A protein surface that mixes oily side chains with charged ones poses a double problem: a binder has to cover the first kind without stripping water from the second, unless it offers polar partners in return. The site in this case, on a DUF5753 domain-containing protein from Streptomyces, set phenylalanines and small aliphatic residues among arginines and glutamates.

Target sequence: MRSWEPALIPGLLQTPEYARSVITSGPTFITPERVDQLIEVRQERQRRIEAGGTHFTAIIWEPAVTALSDDLGIRTGQWLRLLDTGQRQNVTVQLLPASASKIAGMSGPFVAFSFGVEPNVEAVAVRNVANTSVVEAPADLALYSNVFDQLRSAAMSPQESAGRIRQLLSDAEQPTKEAP

Starting minibinder, 93 residues: SKKEKEKIISKKLLKILNLVLKIEVKEDSGQEPDEEDIEELAKEIKKLVKFAKKTLDKEERKEVVKKYGGIFLLPFPDSRIKFEVEEILSLKN

Backbone model:
Amino acid sequence: MRSWEPALIPGLLQTPEYARSVITSGPTFITPERVDQLIEVRQERQRRIEAGGTHFTAIIWEPAVTALSDDLGIRTGQWLRLLDTGQRQNVTVQLLPASASKIAGMSGPFVAFSFGVEPNVEAVAVRNVANTSVVEAPADLALYSNVFDQLRSAAMSPQESAGRIRQLLSDAEQPTKEAP
Amino acid sequence: SKKEKEKIISKKLLKILNLVLKIEVKEDSGQEPDEEDIEELAKEIKKLVKFAKKTLDKEERKEVVKKYGGIFLLPFPDSRIKFEVEEILSLKN
């Protein structure tokens, strides 16, 4: 499973606190009970990926990580989750540099699925504002596969990505100096 | 034949994936999933479990869970789906 996210943390990598902030910030009111249910669903999916069995690769545009919340507790908790989950043998987390805006602009968010050992894309989920699409046409699938390959090629390595997130944690935990 | 069993499994898994994607995309937008899609998903997972228990040996079942286990990273908010997903994951035992 391959995920591209230019603005949000992928749902499989979200902490409950970050997920709540995203769900409650949406354009549609959702009851507190429904919000709790949506968070529970995310947590169950995350337990399943942590148990192994399939590979999950996430490419996240760096601004989505640096600017994910105004709340320090939510930011640091979410950064720690990315580092922890990215250590799994079946999970790869990579950041696309903020400077790569032309490459980040090639596509909105999507999730690509493959069942085999080969990187053949067999379906793509695309969320739009007004609708949601499942892409199955072979020519369209090939286009999304090529886009993901370009995103991954321009992304930091998994090690560089983890280093960047550790730097964000270190900077956020340092006391503010008295002078500017 | 082994090749024919794999073709049947792959066809069932693709159908399951399409249903799961429809449900996930609605849930991620804060919308209620269609009851018909939830019912069909539970039915299709049940068919796959029944086929696997009837026609696959223990090693073949482990391969199905290993190769296709990622499809079950997707949400199952409904108890009907949760039960059937647990049945598939138990095939590896």

All structures and binding effects described here were computed, and none was measured. Each trial made one or more swaps in the parent, meaning the best binder design up to that point.

In the starting model, binder helix 1 lay against the target's strands, with its Leu17 and Leu21 on a patch formed by target Phe113, Phe115, Ala125 and Val134. Binder helix 3 and the following loop reached from those phenylalanines to the target helix bearing Val41, Arg45, Arg48 and Ile49.

## Trial 1: Leu73Pro

With Leu73Pro, predicted binding held steady versus the parent. The leucine, in binder helix 3, had rested against target Arg48 and Ile49. Proline is shorter and restricts the backbone, but the variant could not be placed reliably on the target, so its contacts offered no explanation. The parent was kept.

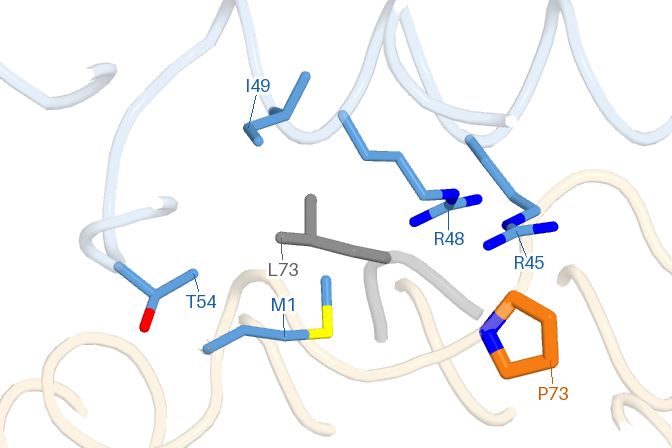
Leu73Pro, laid onto the parent's pose near target Met1, Arg45, Arg48, Ile49 and Thr54, with the old side chain gray, the new one orange and target residues blue. Dashes in these pictures mark polar contacts in a single prediction; the discussion ignores those that don't recur across predictions.

## Trial 2: Val25His

After Val25His, the predicted affinity for the target was higher. The valine, in binder helix 1, had simply leaned on target Thr132. Histidine formed hydrogen bonds with target Arg127 and Thr132 and with the backbone of Ala130, Asn131 and Thr132, while fitting against Ala130 and Asn131.

An imidazole ring can both donate and accept hydrogen bonds, which probably suited a loop with exposed peptide groups that valine could not satisfy. Nearby, binder Leu21 shifted from target Phe113 to Thr132, and binder Leu14 met target Glu136. His25 was carried forward.

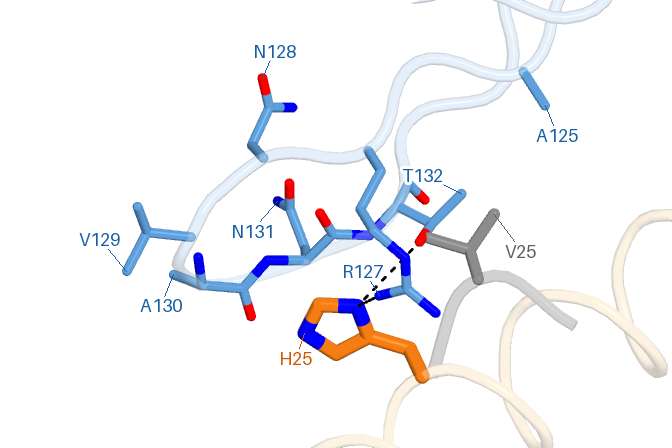
Val25His beside target Arg127, Ala130, Asn131 and Thr132.

## Trial 3: Leu21Gln, Ser29Pro, Leu73Arg

In silico, the affinity of the Leu21Gln, Ser29Pro and Leu73Arg variant declined relative to the parent. Binder Leu21 had covered target Ala125 and Thr132, and binder Leu73 had made a backbone hydrogen bond to target Arg45. Neither replacement held a lasting contact, binder position 29 stayed marginal, and the binder took a different pose. Exchanging leucines for polar residues and putting proline in a helix were both plausible costs, but they could not be separated. None was retained.

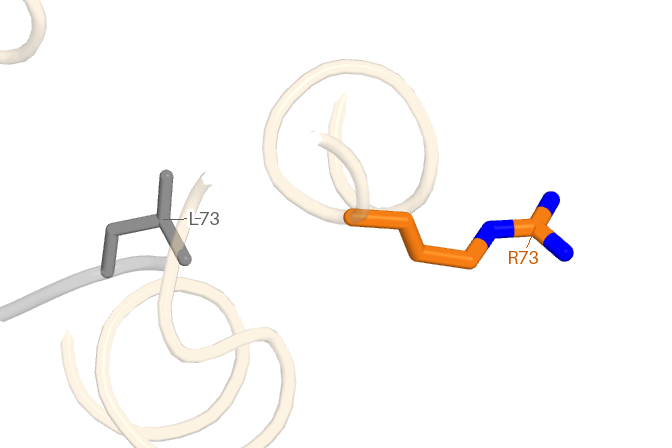
Leu73Arg, with the parent laid onto the new pose and no target residue near enough to draw.

## Trial 4: Asn18Lys, Gly70Val

The mutant carrying Asn18Lys and Gly70Val was expected to bind the target more avidly than the parent. In binder helix 1, Asn18 had touched target Val134 and hydrogen-bonded to Glu136. Lysine lay along both and formed a salt bridge with the glutamate. In binder helix 3, Gly70 had made a backbone hydrogen bond to target Thr54, whereas valine pressed against target Phe115. Charge pairing, added nonpolar burial or both may have supplied the gain. Both swaps entered the parent.

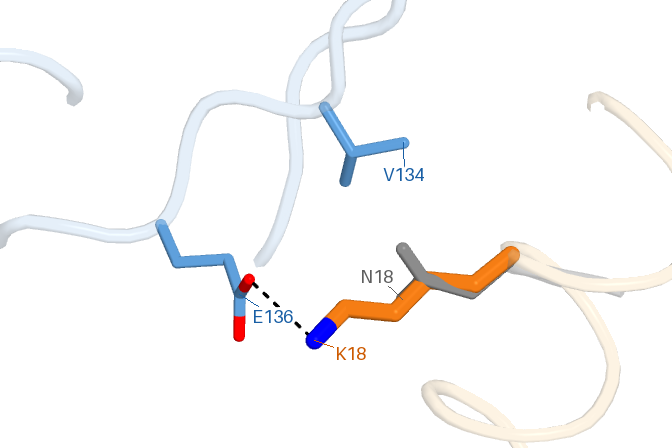
Asn18Lys beside target Val134 and Glu136.

## Trial 5: Gln31Glu, Thr55Asn, Lys67Gln

With Gln31Glu, Thr55Asn and Lys67Gln, modelled binding improved over the parent. Binder loop residue 31 went from grazing target Arg34 to making a backbone hydrogen bond with it, and its new negative charge may have suited that neighbor. Binder Gln67 settled onto target Phe115, which the lysine had only skimmed, while binder position 55 made no lasting contact in either form. Binder Leu17 also gained contact with target Phe115, and binder Leu73 with target Arg48. No single swap could be credited, and all three were carried forward.

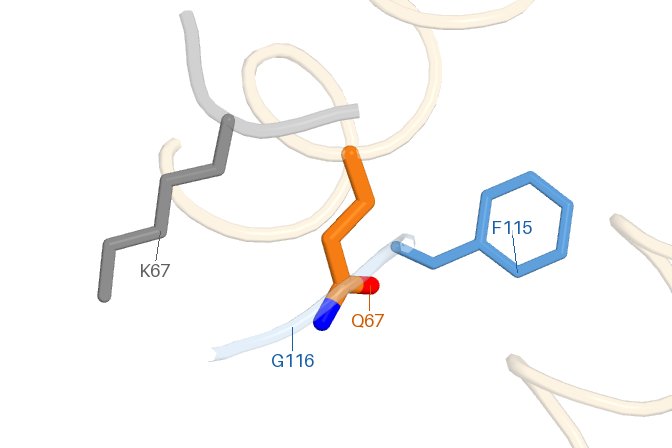
Lys67Gln beside target Phe115 and Gly116.

## Trial 6: Gly69His, Leu73Pro

After Gly69His and Leu73Pro, the computed affinity was lower. Binder Leu73 had nestled among target Arg48, Ile49 and Thr54, whereas proline met Arg45 and Arg48. Binder His69 only brushed target Arg48. Elsewhere, binder Val70 reached target Thr54, but binder Leu17 left target Phe115. The proline had been tolerated in an earlier parent, so the cost may have come from the histidine, the pairing or the changed surroundings. Both swaps were dropped.

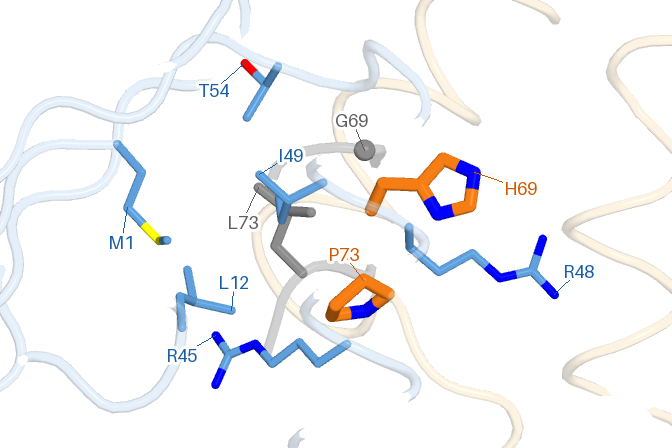
Leu73Pro and Gly69His near target Arg45, Arg48, Ile49 and Thr54.

## Trial 7: Pro75Leu

In silico, the Pro75Leu variant's affinity fell below the parent's. The proline, in the binder loop after helix 3, had sat against target Val41. Leucine instead made a backbone hydrogen bond to target Arg48, leaving that valine to binder Phe76. Proline's rigid ring may have held the loop in a favorable shape, and it stayed in the parent.

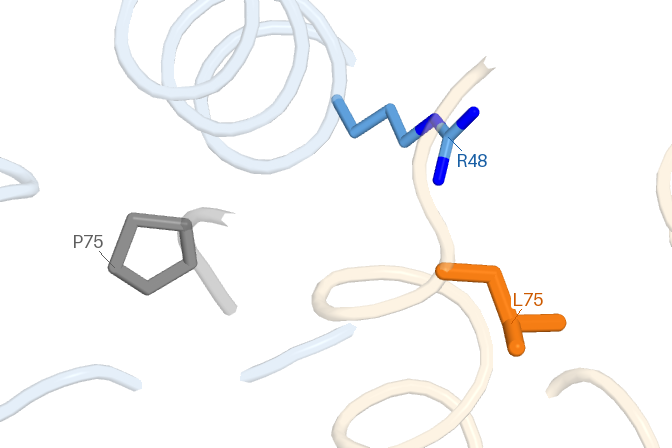
Pro75Leu near target Arg48, with the parent laid onto the new pose.

## Trial 8: Lys82Glu

The Lys82Glu mutant was predicted to bind less avidly than the parent. Neither residue at this position in binder helix 4 held a contact with the target. Binder Leu73 lost touch with target Arg48 and binder Val70 gained target Thr54, so any effect of the charge reversal appeared indirect. The swap was not kept.

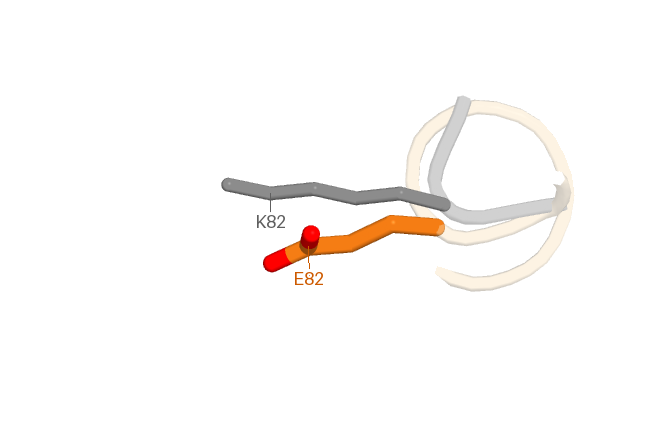
Lys82Glu, with no target residue near enough to draw.

## Trial 9: Phe72Leu

Phe72Leu left predicted binding about level with the parent. Both residues, in binder helix 3, lay against target Arg48 and made a backbone hydrogen bond to it, suggesting that an aromatic ring was dispensable here. A salt bridge appeared between binder Glu27 and target Arg34 without evident net benefit. The parent kept its phenylalanine.

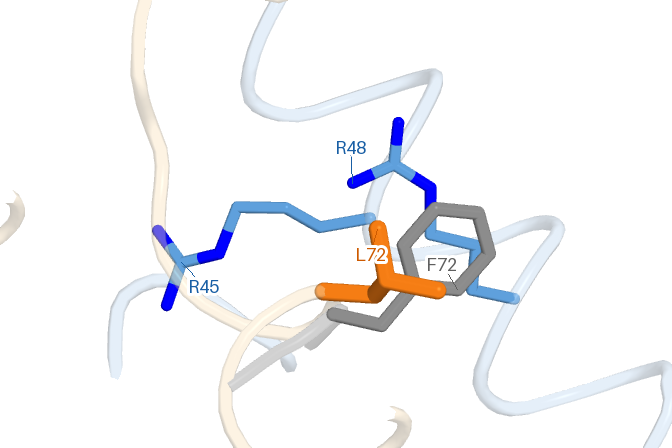
Phe72Leu beside target Arg45 and Arg48.

## Trial 10: Lys92Ala

After Lys92Ala, the modelled affinity was lower. This position, near the end of binder helix 4, had no persistent contact with the target before or after, so the contacts did not explain the result. The lysine stayed.

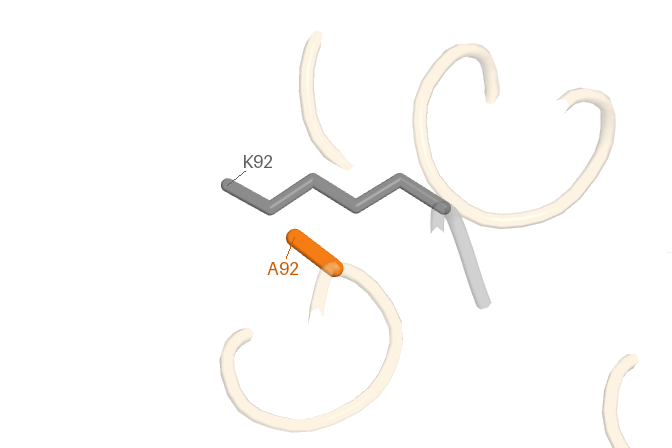
Lys92Ala, with no target residue close enough to show.

## Trial 11: Glu27His, Phe76Pro, Lys82Glu

The computed affinity of the Glu27His, Phe76Pro and Lys82Glu variant declined relative to the parent. Binder residue 27 moved from target Arg34 to Leu38 and Val41, while binder residue 76 remained at the fringe of that valine. Binder Glu82 now formed a salt bridge with target Arg48, and binder Glu24 met target Arg45. The new contacts evidently did not outweigh the costs, which may have included Lys82Glu, already unfavorable alone. The parent was unchanged.

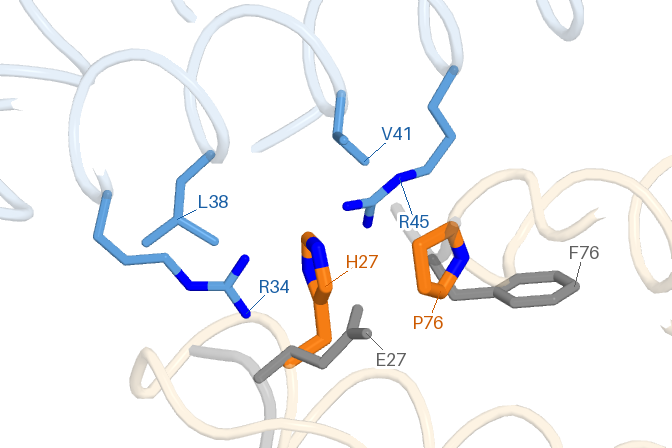
Glu27His and Phe76Pro near target Arg34, Leu38, Val41 and Arg45.

## Trial 12: Gly69His, Phe72Leu

The Gly69His and Phe72Leu mutant was expected to bind less avidly than the parent. Binder Gly69 had lightly touched target Thr54, and histidine found no stable partner. Binder Leu72 lacked the backbone hydrogen bond to target Arg48, and binder Ser10 lost its hydrogen bond to target Glu122. Since Phe72Leu alone had been neutral in this parent, the histidine was the likely cause, perhaps because its bulk shifted helix 3. Neither swap was kept.

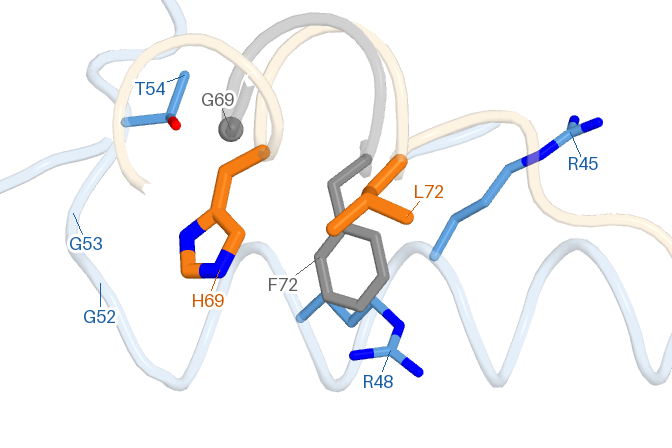
Phe72Leu and Gly69His near target Arg45, Arg48, Gly52, Gly53 and Thr54.

## Trial 13: Lys18Ile

With Lys18Ile, predicted binding deteriorated sharply versus the parent. Isoleucine preserved the contact with target Val134 but gave up target Glu136, salt bridge included. Binder Ser10 also lost target Glu122 and binder Leu73 lost target Arg48, and new contacts by binder Glu27 and Ile71 did not compensate.

Lysine apparently served both halves of this spot, laying its hydrocarbon stem on the valine and its charged tip by the glutamate. Isoleucine could do only the first, and the swap was discarded.

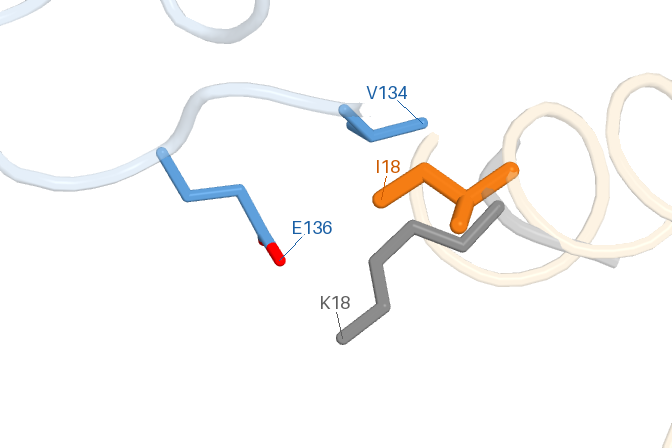
Lys18Ile beside target Val134 and Glu136.

## Trial 14: Leu21Phe

After Leu21Phe, the predicted affinity was lower. The leucine in binder helix 1 had rested on target Ala125, and the larger ring reached Phe113 and Thr132 as well. Contacts shifted farther away too: binder Lys66 and Pro75 gained target Thr54 and Glu44, respectively, while binder Leu73 left target Arg48. The ring may have touched more surface at the price of reseating the binder. Leu21 was retained.

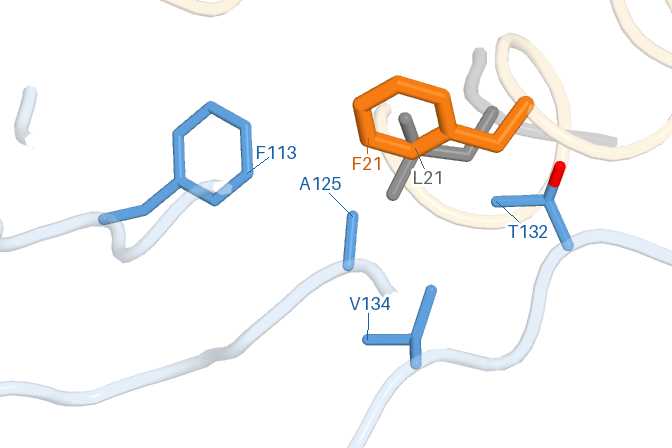
Leu21Phe among target Phe113, Ala125, Thr132 and Val134.

## Trial 15: Glu27His, Gly69His, Ile71Val

In silico, the Glu27His, Gly69His and Ile71Val variant lost affinity relative to the parent. Binder His27 kept the glutamate's contact with target Arg34, added hydrogen bonding to it and reached target Leu38. Binder His69 leaned on target Arg48, and binder Val71 stayed on target Phe115, as isoleucine had. These contacts did not account for the decline, although removing a negative charge beside an arginine or replacing the glycine might have contributed. The swaps were set aside.

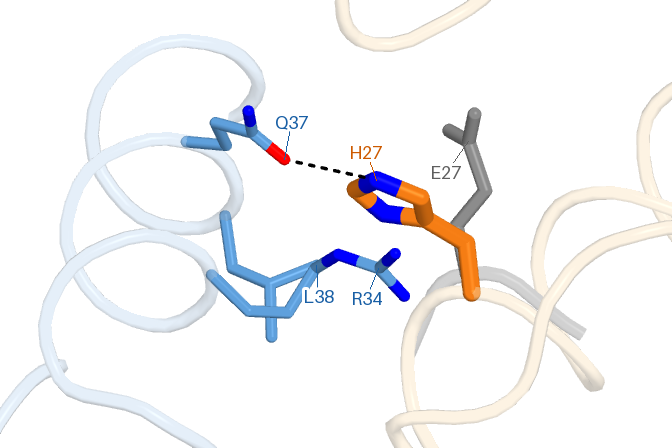
Glu27His beside target Arg34, Gln37 and Leu38.

## Trial 16: Ser10Asp, Leu14Ala, Gln67Pro

The Ser10Asp, Leu14Ala and Gln67Pro mutant was predicted to bind far less avidly than the parent. Each swap removed an interaction: binder residue 10 no longer hydrogen-bonded to target Glu122, residue 14 no longer reached target Glu136, and residue 67 left target Phe115. Repulsion between carboxylates, lost nonpolar surface and a proline within helix 3 could each have contributed. None was carried forward.

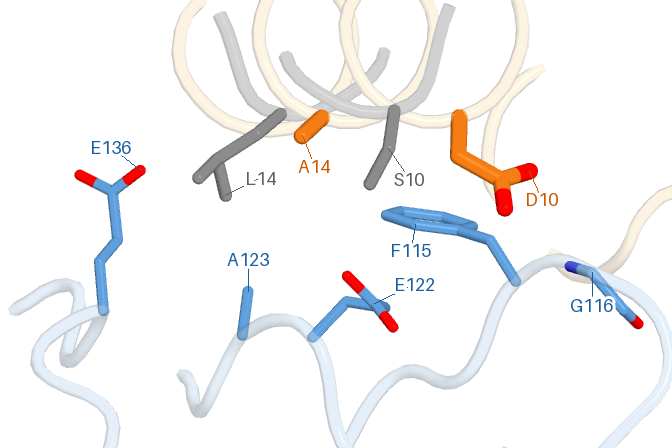
Leu14Ala and Ser10Asp near target Phe115, Gly116, Glu122, Ala123 and Glu136.

## The final design

The best design was the one from trial 5, carrying Asn18Lys, Val25His, Gln31Glu, Thr55Asn, Lys67Gln and Gly70Val. Its predicted binding was far better than that of the starting design, and its interface was modelled with confidence.

Final sequence: SKKEKEKIISKKLLKILKLVLKIEHKEDSGEEPDEEDIEELAKEIKKLVKFAKKNLDKEERKEVVKQYGVIFLLPFPDSRIKFEVEEILSLKN

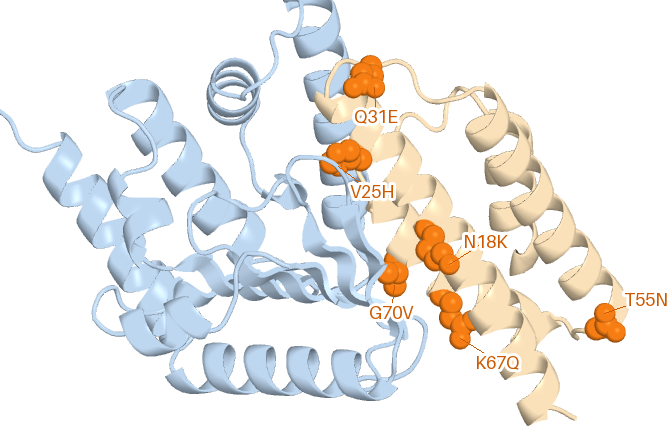
The final complex, with the target pale blue, the binder pale orange and the side chains that differ from the start as orange spheres.

## What the target wanted

The predictions favored a nonpolar center with matched polar partners around it. At the center, binder Leu13, Leu17, Val70, Ile71 and Leu74, joined by Gln67, covered target Phe113 and Phe115. Binder position 21, over target Ala125, did better with leucine than with phenylalanine.

The clearest polar preferences were for histidine at binder position 25, bonding to the target's Arg127 to Thr132 segment, and lysine at binder position 18, paired with target Glu136. Binder Glu24, Asp28 and Asp78 formed salt bridges with target arginines, though they were never varied. Along the target helix, binder position 72 accepted phenylalanine or leucine, and position 75 favored proline over leucine.

The predictions argued most directly against replacing binder Lys18 with a nonpolar residue such as isoleucine. They also disfavored giving up the contacts of binder Ser10, Leu14 and Gln67 together, every combination containing Gly69His, and the swaps tried at the outlying binder Lys82 and Lys92. Extra contacts alone did not ensure better predicted binding.